Designing a minibinder against the transcriptional regulator MraZ

The target is MraZ from an Alphaproteobacteria bacterium: MALFTSTHLNRLDKKGRVSVPALWRLGLAKNSFNGIVVLPSYRARAIEGCGYDRLERLNELLQTPGAMSDTARGHAEAMMAKVETLQFDTEGRVVLPRSLSEYAGIAGEALFVGLGPIFEIWEPGGHGRHYSSAEERARTDQPSLRDIGLMGPKT

The starting binder: MNKAEFERFLEAQLREFAETRDEGILSYAFWVIFFYSESEEELKEALELYDEFLKKVKEVRKQ

Predicted structure:
Amino acid sequence: MALFTSTHLNRLDKKGRVSVPALWRLGLAKNSFNGIVVLPSYRARAIEGCGYDRLERLNELLQTPGAMSDTARGHAEAMMAKVETLQFDTEGRVVLPRSLSEYAGIAGEALFVGLGPIFEIWEPGGHGRHYSSAEERARTDQPSLRDIGLMGPKT
Amino acid sequence: MNKAEFERFLEAQLREFAETRDEGILSYAFWVIFFYSESEEELKEALELYDEFLKKVKEVRKQ
């Protein structure tokens, strides 16, 4: 399975084409489909992405009798219905569908954020605002608790 | 993600559901357990944990 790391800022052209990071494309080259799989993020105004191997895995799960409850199957089916497959051109670019770029607020620049098994595509300002939230500050404040002499599980 | 990491994640999603009643949390939770499972064994375990999570969601809805 492809591993998506690092953060990359790439420009969209007038047709909505954007380069996918070259190291990510190398990891994706073993897949039966030369491109990426994307859908609208459930948690933010962003695009979630993965390789085609993950879509194949989801389909295999849906075809396996008794693999999941009816409710879990409903979520898997809804996810399958939302995905779009975006083929790489000869220069390693994909066309972002207008519906997805509008959902994410992406116009001139797209920020590719690797998360390991998946990645995200953001409007850069939106990414900055999202990760400067109170939730992000709360996680940062965990080290603040350590500043008062509490390390690990109360050493 | 290992079993303990999935459990902690799903507990956090349950708390958020209890506060917001946002049904989208159920889809997000499925997305995470599916994509962060690295093997068939991990996926089967994660799906079991997801079913337990759904039972807890049902109990929260009664409140």

All structures and binding outcomes here are computed estimates, and none has been measured.

1. This candidate changes binder tyrosine 50 to lysine. Predicted verdict: a greatly impaired binder. In helix 3, the tyrosine lies against target Ala72 and His75 and hydrogen-bonds to the histidine. With lysine, the binder cannot be placed reliably, which suggests that a flexible, charged chain is a poor substitute for the ring. The starting design remains the incumbent, the best so far.

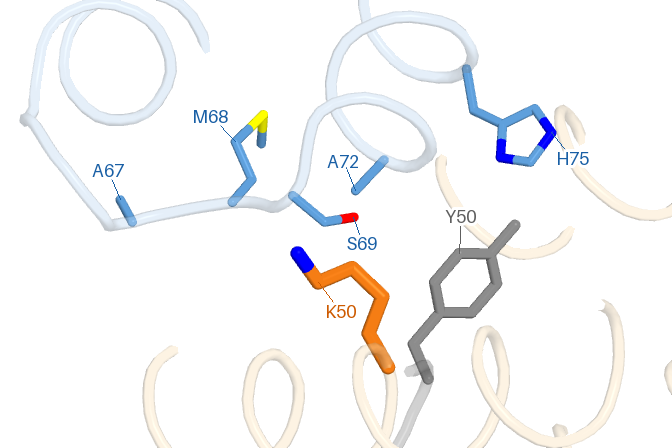
Tyrosine 50 (gray) to lysine (orange), with target residues including Ala72 and His75 in blue. The close-ups each come from a single predicted structure, whose polar contacts are dashed; the description keeps to bonds found in a majority of the models.

2. With phenylalanine 35 to asparagine, in binder helix 2, the predicted interaction benefits. Asparagine keeps the backbone hydrogen bond to target Arg54 and the contact with Ile118, but gives up Cys50 and Met79. The binder shifts, and its helix 1 reaches target Gln142, Pro143 and Ile148. The gain may come from this new seating, which a smaller side chain could permit. This candidate becomes the incumbent.

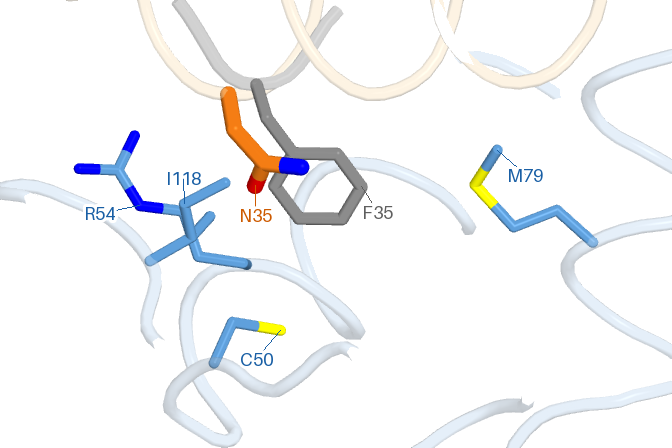
Phenylalanine 35 to asparagine, beside target Cys50, Arg54, Met79 and Ile118.

3. Now take leucine 26 to lysine, serine 27 to aspartate, asparagine 35 to phenylalanine and tyrosine 36 to phenylalanine, all in helix 2: this candidate is predicted to bind far worse. Binder Phe35 settles against target Leu39, Glu48, Gly49 and Cys50, which binder Trp31 touches in the incumbent. The pose moves and Trp31 loses its hydrogen bond to Glu48. The rings may compete, but no single change can be blamed, and none is kept.

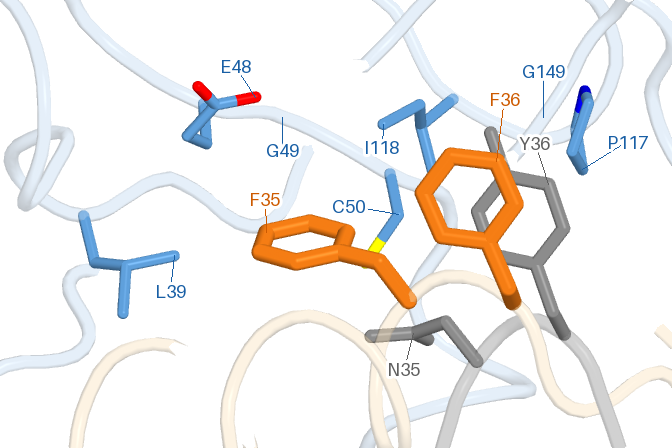
Asparagine 35 and tyrosine 36, each to phenylalanine, near target Leu39, Glu48, Cys50 and Ile118.

4. Predicted binding verdict, aspartate 22 to proline in the binder: steady. This loop aspartate only grazes target Tyr42, and proline makes no lasting contact, so there seems to be little at stake. The incumbent keeps Asp22.

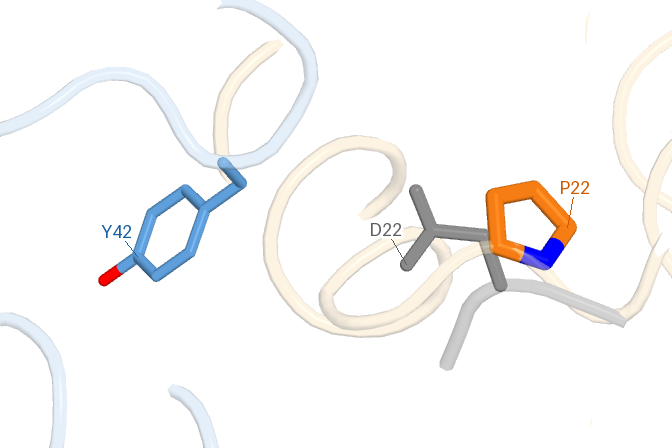
Aspartate 22 to proline, near target Tyr42.

5. This candidate changes leucine 43 to isoleucine, in binder helix 3. Predicted verdict: a roughly equivalent binder. Either side chain rests against target Leu61, so moving the branch point appears tolerable, even though binder Phe34 loses its backbone hydrogen bond to target Arg57. Leu43 stays.

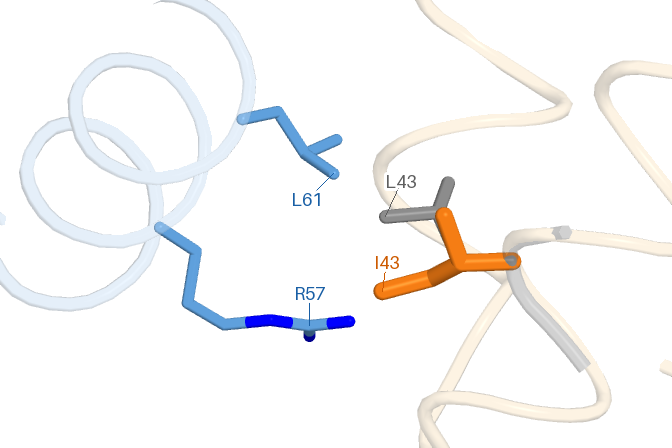
Leucine 43 to isoleucine, with target Arg57 and Leu61.

6. With leucine 43 to methionine, the modelled interaction is essentially unaffected. Methionine also reaches target Leu61, while a few contacts rearrange elsewhere. Since leucine, isoleucine and methionine fare alike, this site seems to accept hydrophobic chains of different shapes. The incumbent is unchanged.

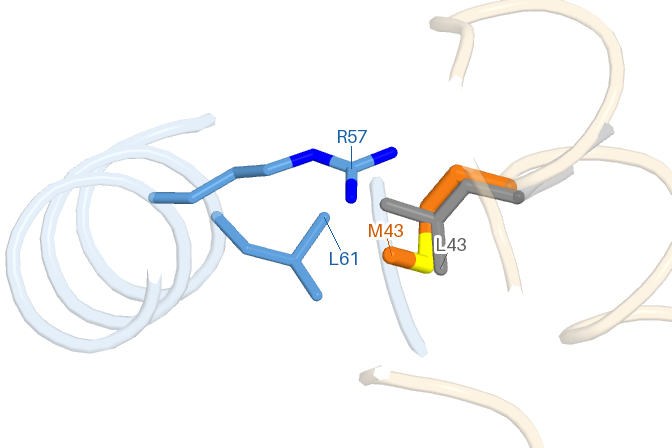
Leucine 43 to methionine, with target Arg57 and Leu61.

7. Consider tyrosine 28 to phenylalanine, in helix 2: this candidate is expected to bind about the same. Removing the hydroxyl costs the hydrogen bond to target Arg43, and contact with target Leu145 also goes, but the ring still leans on the arginine. That hydrogen bond apparently adds little. The change is not adopted.

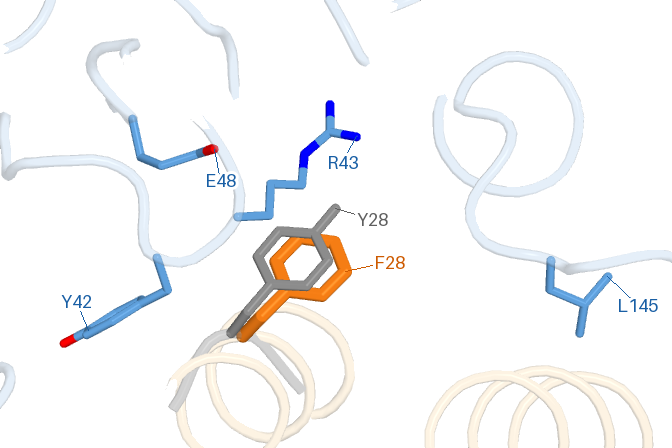
Tyrosine 28 to phenylalanine, among target Tyr42, Arg43, Glu48 and Leu145.

8. Predicted binding verdict for glycine 24 to phenylalanine, asparagine 35 to tryptophan, serine 37 to tyrosine and tyrosine 50 to alanine: greatly worsened. In the incumbent, Asn35 and Ser37 make backbone hydrogen bonds to target Arg54 and Arg57 respectively, and Tyr50 covers target Ala72 and His75. The candidate has no dependable bound arrangement. Added bulk and the missing Tyr50 ring are both plausible causes, and the set is discarded.

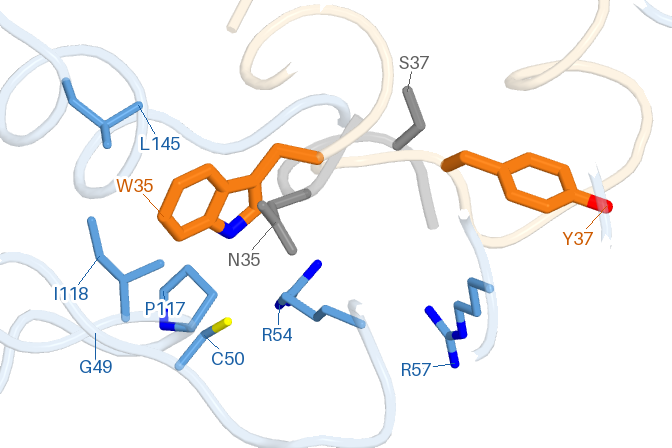
Asparagine 35 to tryptophan and serine 37 to tyrosine, near target Cys50, Arg54, Arg57 and Ile118.

9. This candidate changes phenylalanine 30 to methionine, in helix 2. Predicted verdict: an impaired binder. The ring spans target Leu58, Met68, His75, Ala76 and Met79. Methionine keeps His75 and Ala76 and adds Ala72, but lets go of the larger hydrophobic residues. A thin chain probably fills this broad patch less well than a ring, and Phe30 stays.

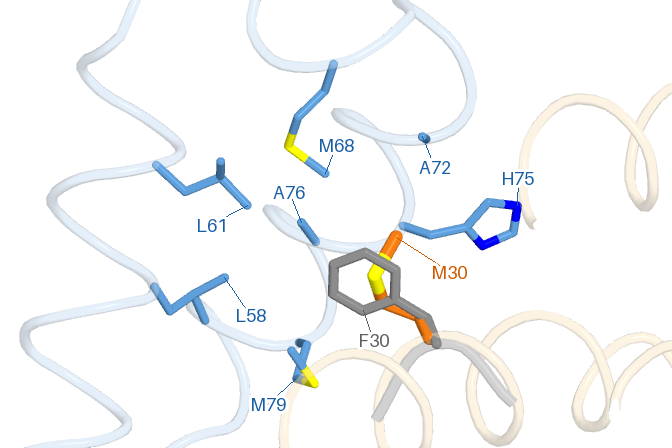
Phenylalanine 30 to methionine, among target Leu58, Met68, Ala72, His75, Ala76 and Met79.

10. With phenylalanine 34 to lysine, also in helix 2, the predicted interaction suffers badly. Phenylalanine nestles against target Arg57, Leu58 and Leu61 and makes a backbone hydrogen bond to Arg57. Lysine retains only Leu58 of these and reaches toward target Met79. The likely cost is a positive charge in a greasy site, close to an arginine. The incumbent keeps Phe34.

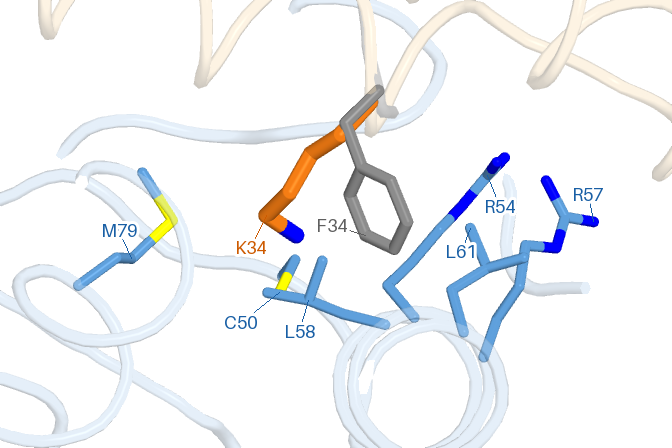
Phenylalanine 34 to lysine, with target Arg57, Leu58, Leu61 and Met79.

11. Now take tyrosine 36 to phenylalanine alone: the candidate is predicted to bind about the same. The hydrogen bond to the backbone of target Leu115 disappears, but the ring stays on target Pro117 and Ile118 and trades Leu145 for Leu150. The hydroxyl looks dispensable, so this change by itself is unlikely to explain candidate 3. Tyr36 is retained.

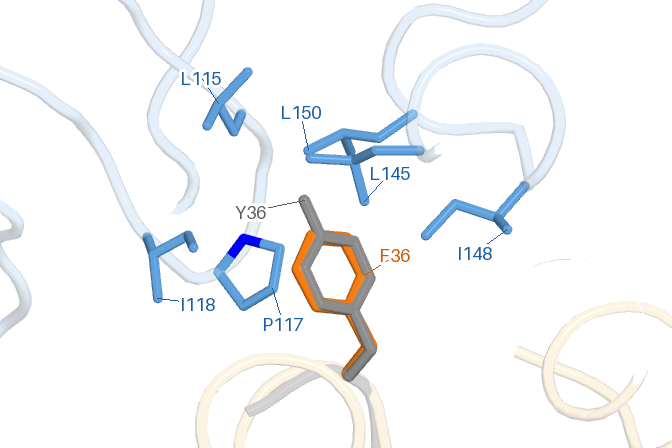
Tyrosine 36 to phenylalanine, beside target Leu115, Pro117, Ile118, Leu145 and Leu150.

12. Predicted binding verdict for serine 27 to histidine, tyrosine 28 to leucine, tryptophan 31 to phenylalanine and phenylalanine 34 to lysine: sharply worsened. No trustworthy complex emerges. The incumbent's Trp31 sits among target Leu39, Cys50, Met79 and Ile118 and hydrogen-bonds to Glu48, which a phenylalanine ring cannot do. Lys34 is already damaging alone, however, so we cannot judge the other changes. All are dropped.

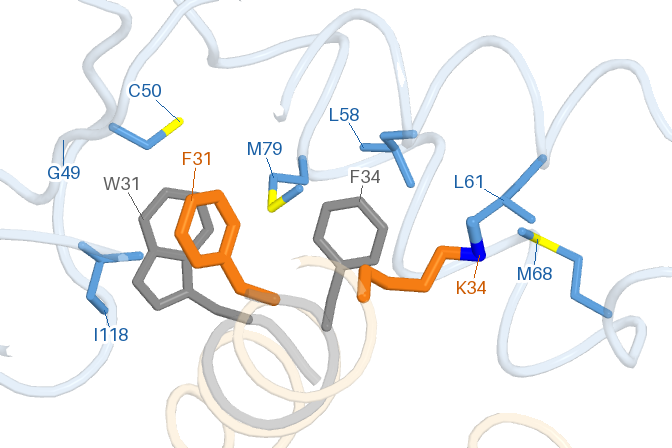
Tryptophan 31 to phenylalanine and phenylalanine 34 to lysine, near target Cys50, Leu58, Leu61, Met79 and Ile118.

13. This candidate combines arginine 15 to lysine, tyrosine 28 to isoleucine, glutamate 38 to serine and aspartate 51 to glutamate. Predicted verdict: an improved binder. Binder position 28 leaves target Arg43 and Leu145 for Tyr42 and Met79. In helix 3, the longer Glu51 keeps the hydrogen bond to target Ser69, adds another to its backbone and lies against it. Binder positions 15 and 38 lose only glancing contacts. The pose shifts, giving up the helix 1 contacts gained in candidate 2. Credit cannot be divided, and all four changes enter the new incumbent.

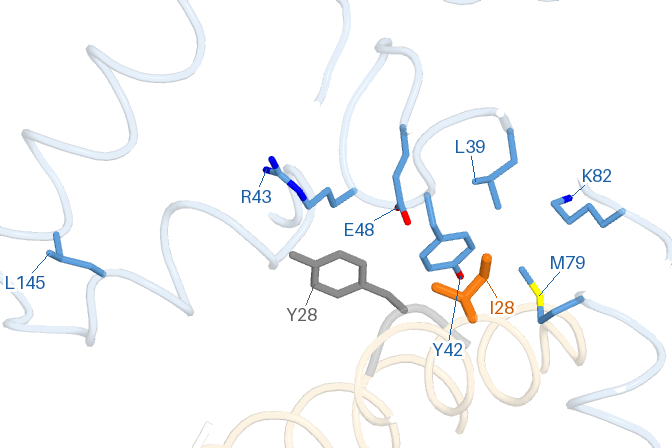
Tyrosine 28 to isoleucine, among target Tyr42, Arg43, Met79 and Leu145.

14. With leucine 54 to phenylalanine, in binder helix 3, the computed interaction suffers greatly. Leucine touches target Thr71 and Ala72, whereas phenylalanine touches only Thr71. Binder Leu47 also parts from target Leu61, and binder Glu51 loses its bond to the backbone of target Ser69. The larger ring may lever the helix out of position. Leu54 stays.

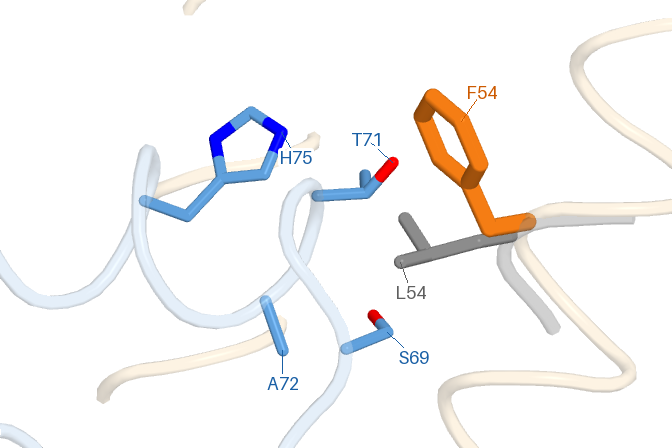
Leucine 54 to phenylalanine, beside target Ser69, Thr71, Ala72 and His75.

15. Consider isoleucine 25 to threonine, phenylalanine 34 to lysine, serine 37 to glutamate and tyrosine 50 to aspartate: this candidate is expected to bind far worse. It finds no convincing position on the target. Charges replace the rings that cover target Leu58, Leu61 and Ala72, echoing candidates 1 and 10, although the individual effects cannot be separated here. The incumbent stands.

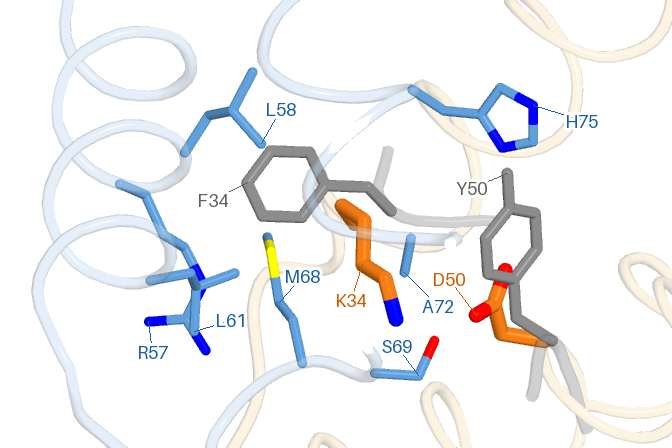
Phenylalanine 34 to lysine and tyrosine 50 to aspartate, with target Arg57, Leu58, Leu61, Ala72 and His75.

16. Predicted binding verdict, glutamate 51 to asparagine in the binder: worsened. Asparagine still hydrogen-bonds to target Ser69, but loses the backbone bond and the close packing, much like the original aspartate. Reach probably matters, though the charge is also removed. Glu51 stays.

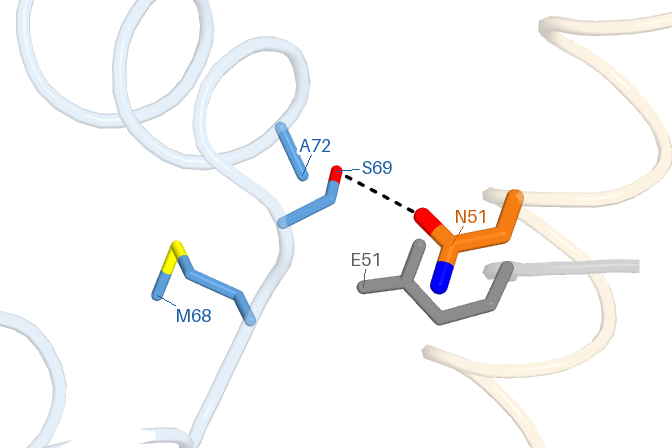
Glutamate 51 to asparagine, near target Met68, Ser69 and Ala72.

17. This candidate changes valine 32 to arginine, in helix 2. Predicted verdict: an improved binder. Valine has no persistent partner on the target, while arginine forms a salt bridge with target Glu48 and lies along Leu145. Its length and positive charge appear to put an idle position to work. Binder Asp22 and Phe30 also gain contact with target Tyr42 and Leu61 respectively. This candidate becomes the incumbent.

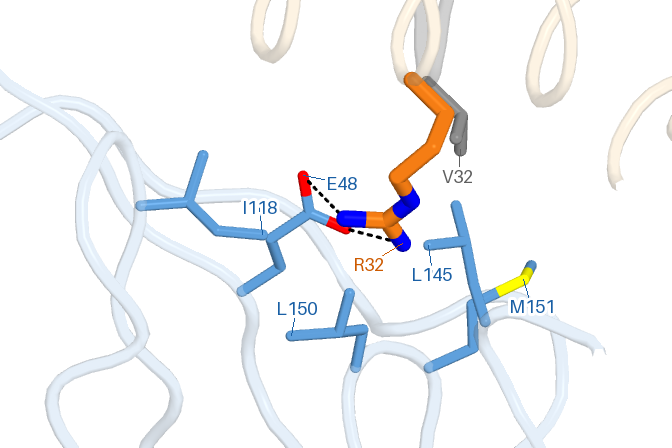
Valine 32 to arginine, with target Glu48, Ile118 and Leu145.

Candidate 17 is the best design overall and is predicted to bind far better than the start. It carries the new residues Lys15, Ile28, Arg32, Asn35, Ser38 and Glu51.

Its sequence: MNKAEFERFLEAQLKEFAETRDEGILSIAFWRIFNYSSSEEELKEALELYEEFLKKVKEVRKQ

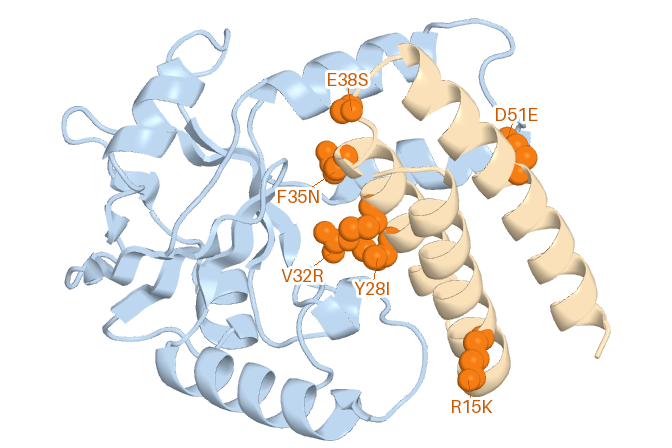
The final complex, with the target pale blue, the binder pale orange and side chains that differ from the start as orange spheres.

What does MraZ want from a binder? The predictions favor an aromatic core on helix 2: Phe30 and Phe34 against target Leu58 and Leu61, and a ring at binder position 36, with or without its hydroxyl, on target Pro117 and Ile118. Binder Trp31 sits centrally against target Leu39, Cys50 and Met79, though it is never changed alone. Around this core, they favor a long, positive side chain at 32 to meet target Glu48, and the smaller asparagine over phenylalanine at 35. On helix 3, they favor Tyr50 against target Ala72, a glutamate at 51 reaching target Ser69, and leucine at 54. Binder position 43 accepts several hydrophobic chains, and Ile28 is supported only as part of a group.

The predictions argue against replacing the binder's rings at 34 or 50 with charges, swapping its ring at 30 for a flexible chain, shortening and neutralizing 51, or putting a bulky ring at 54.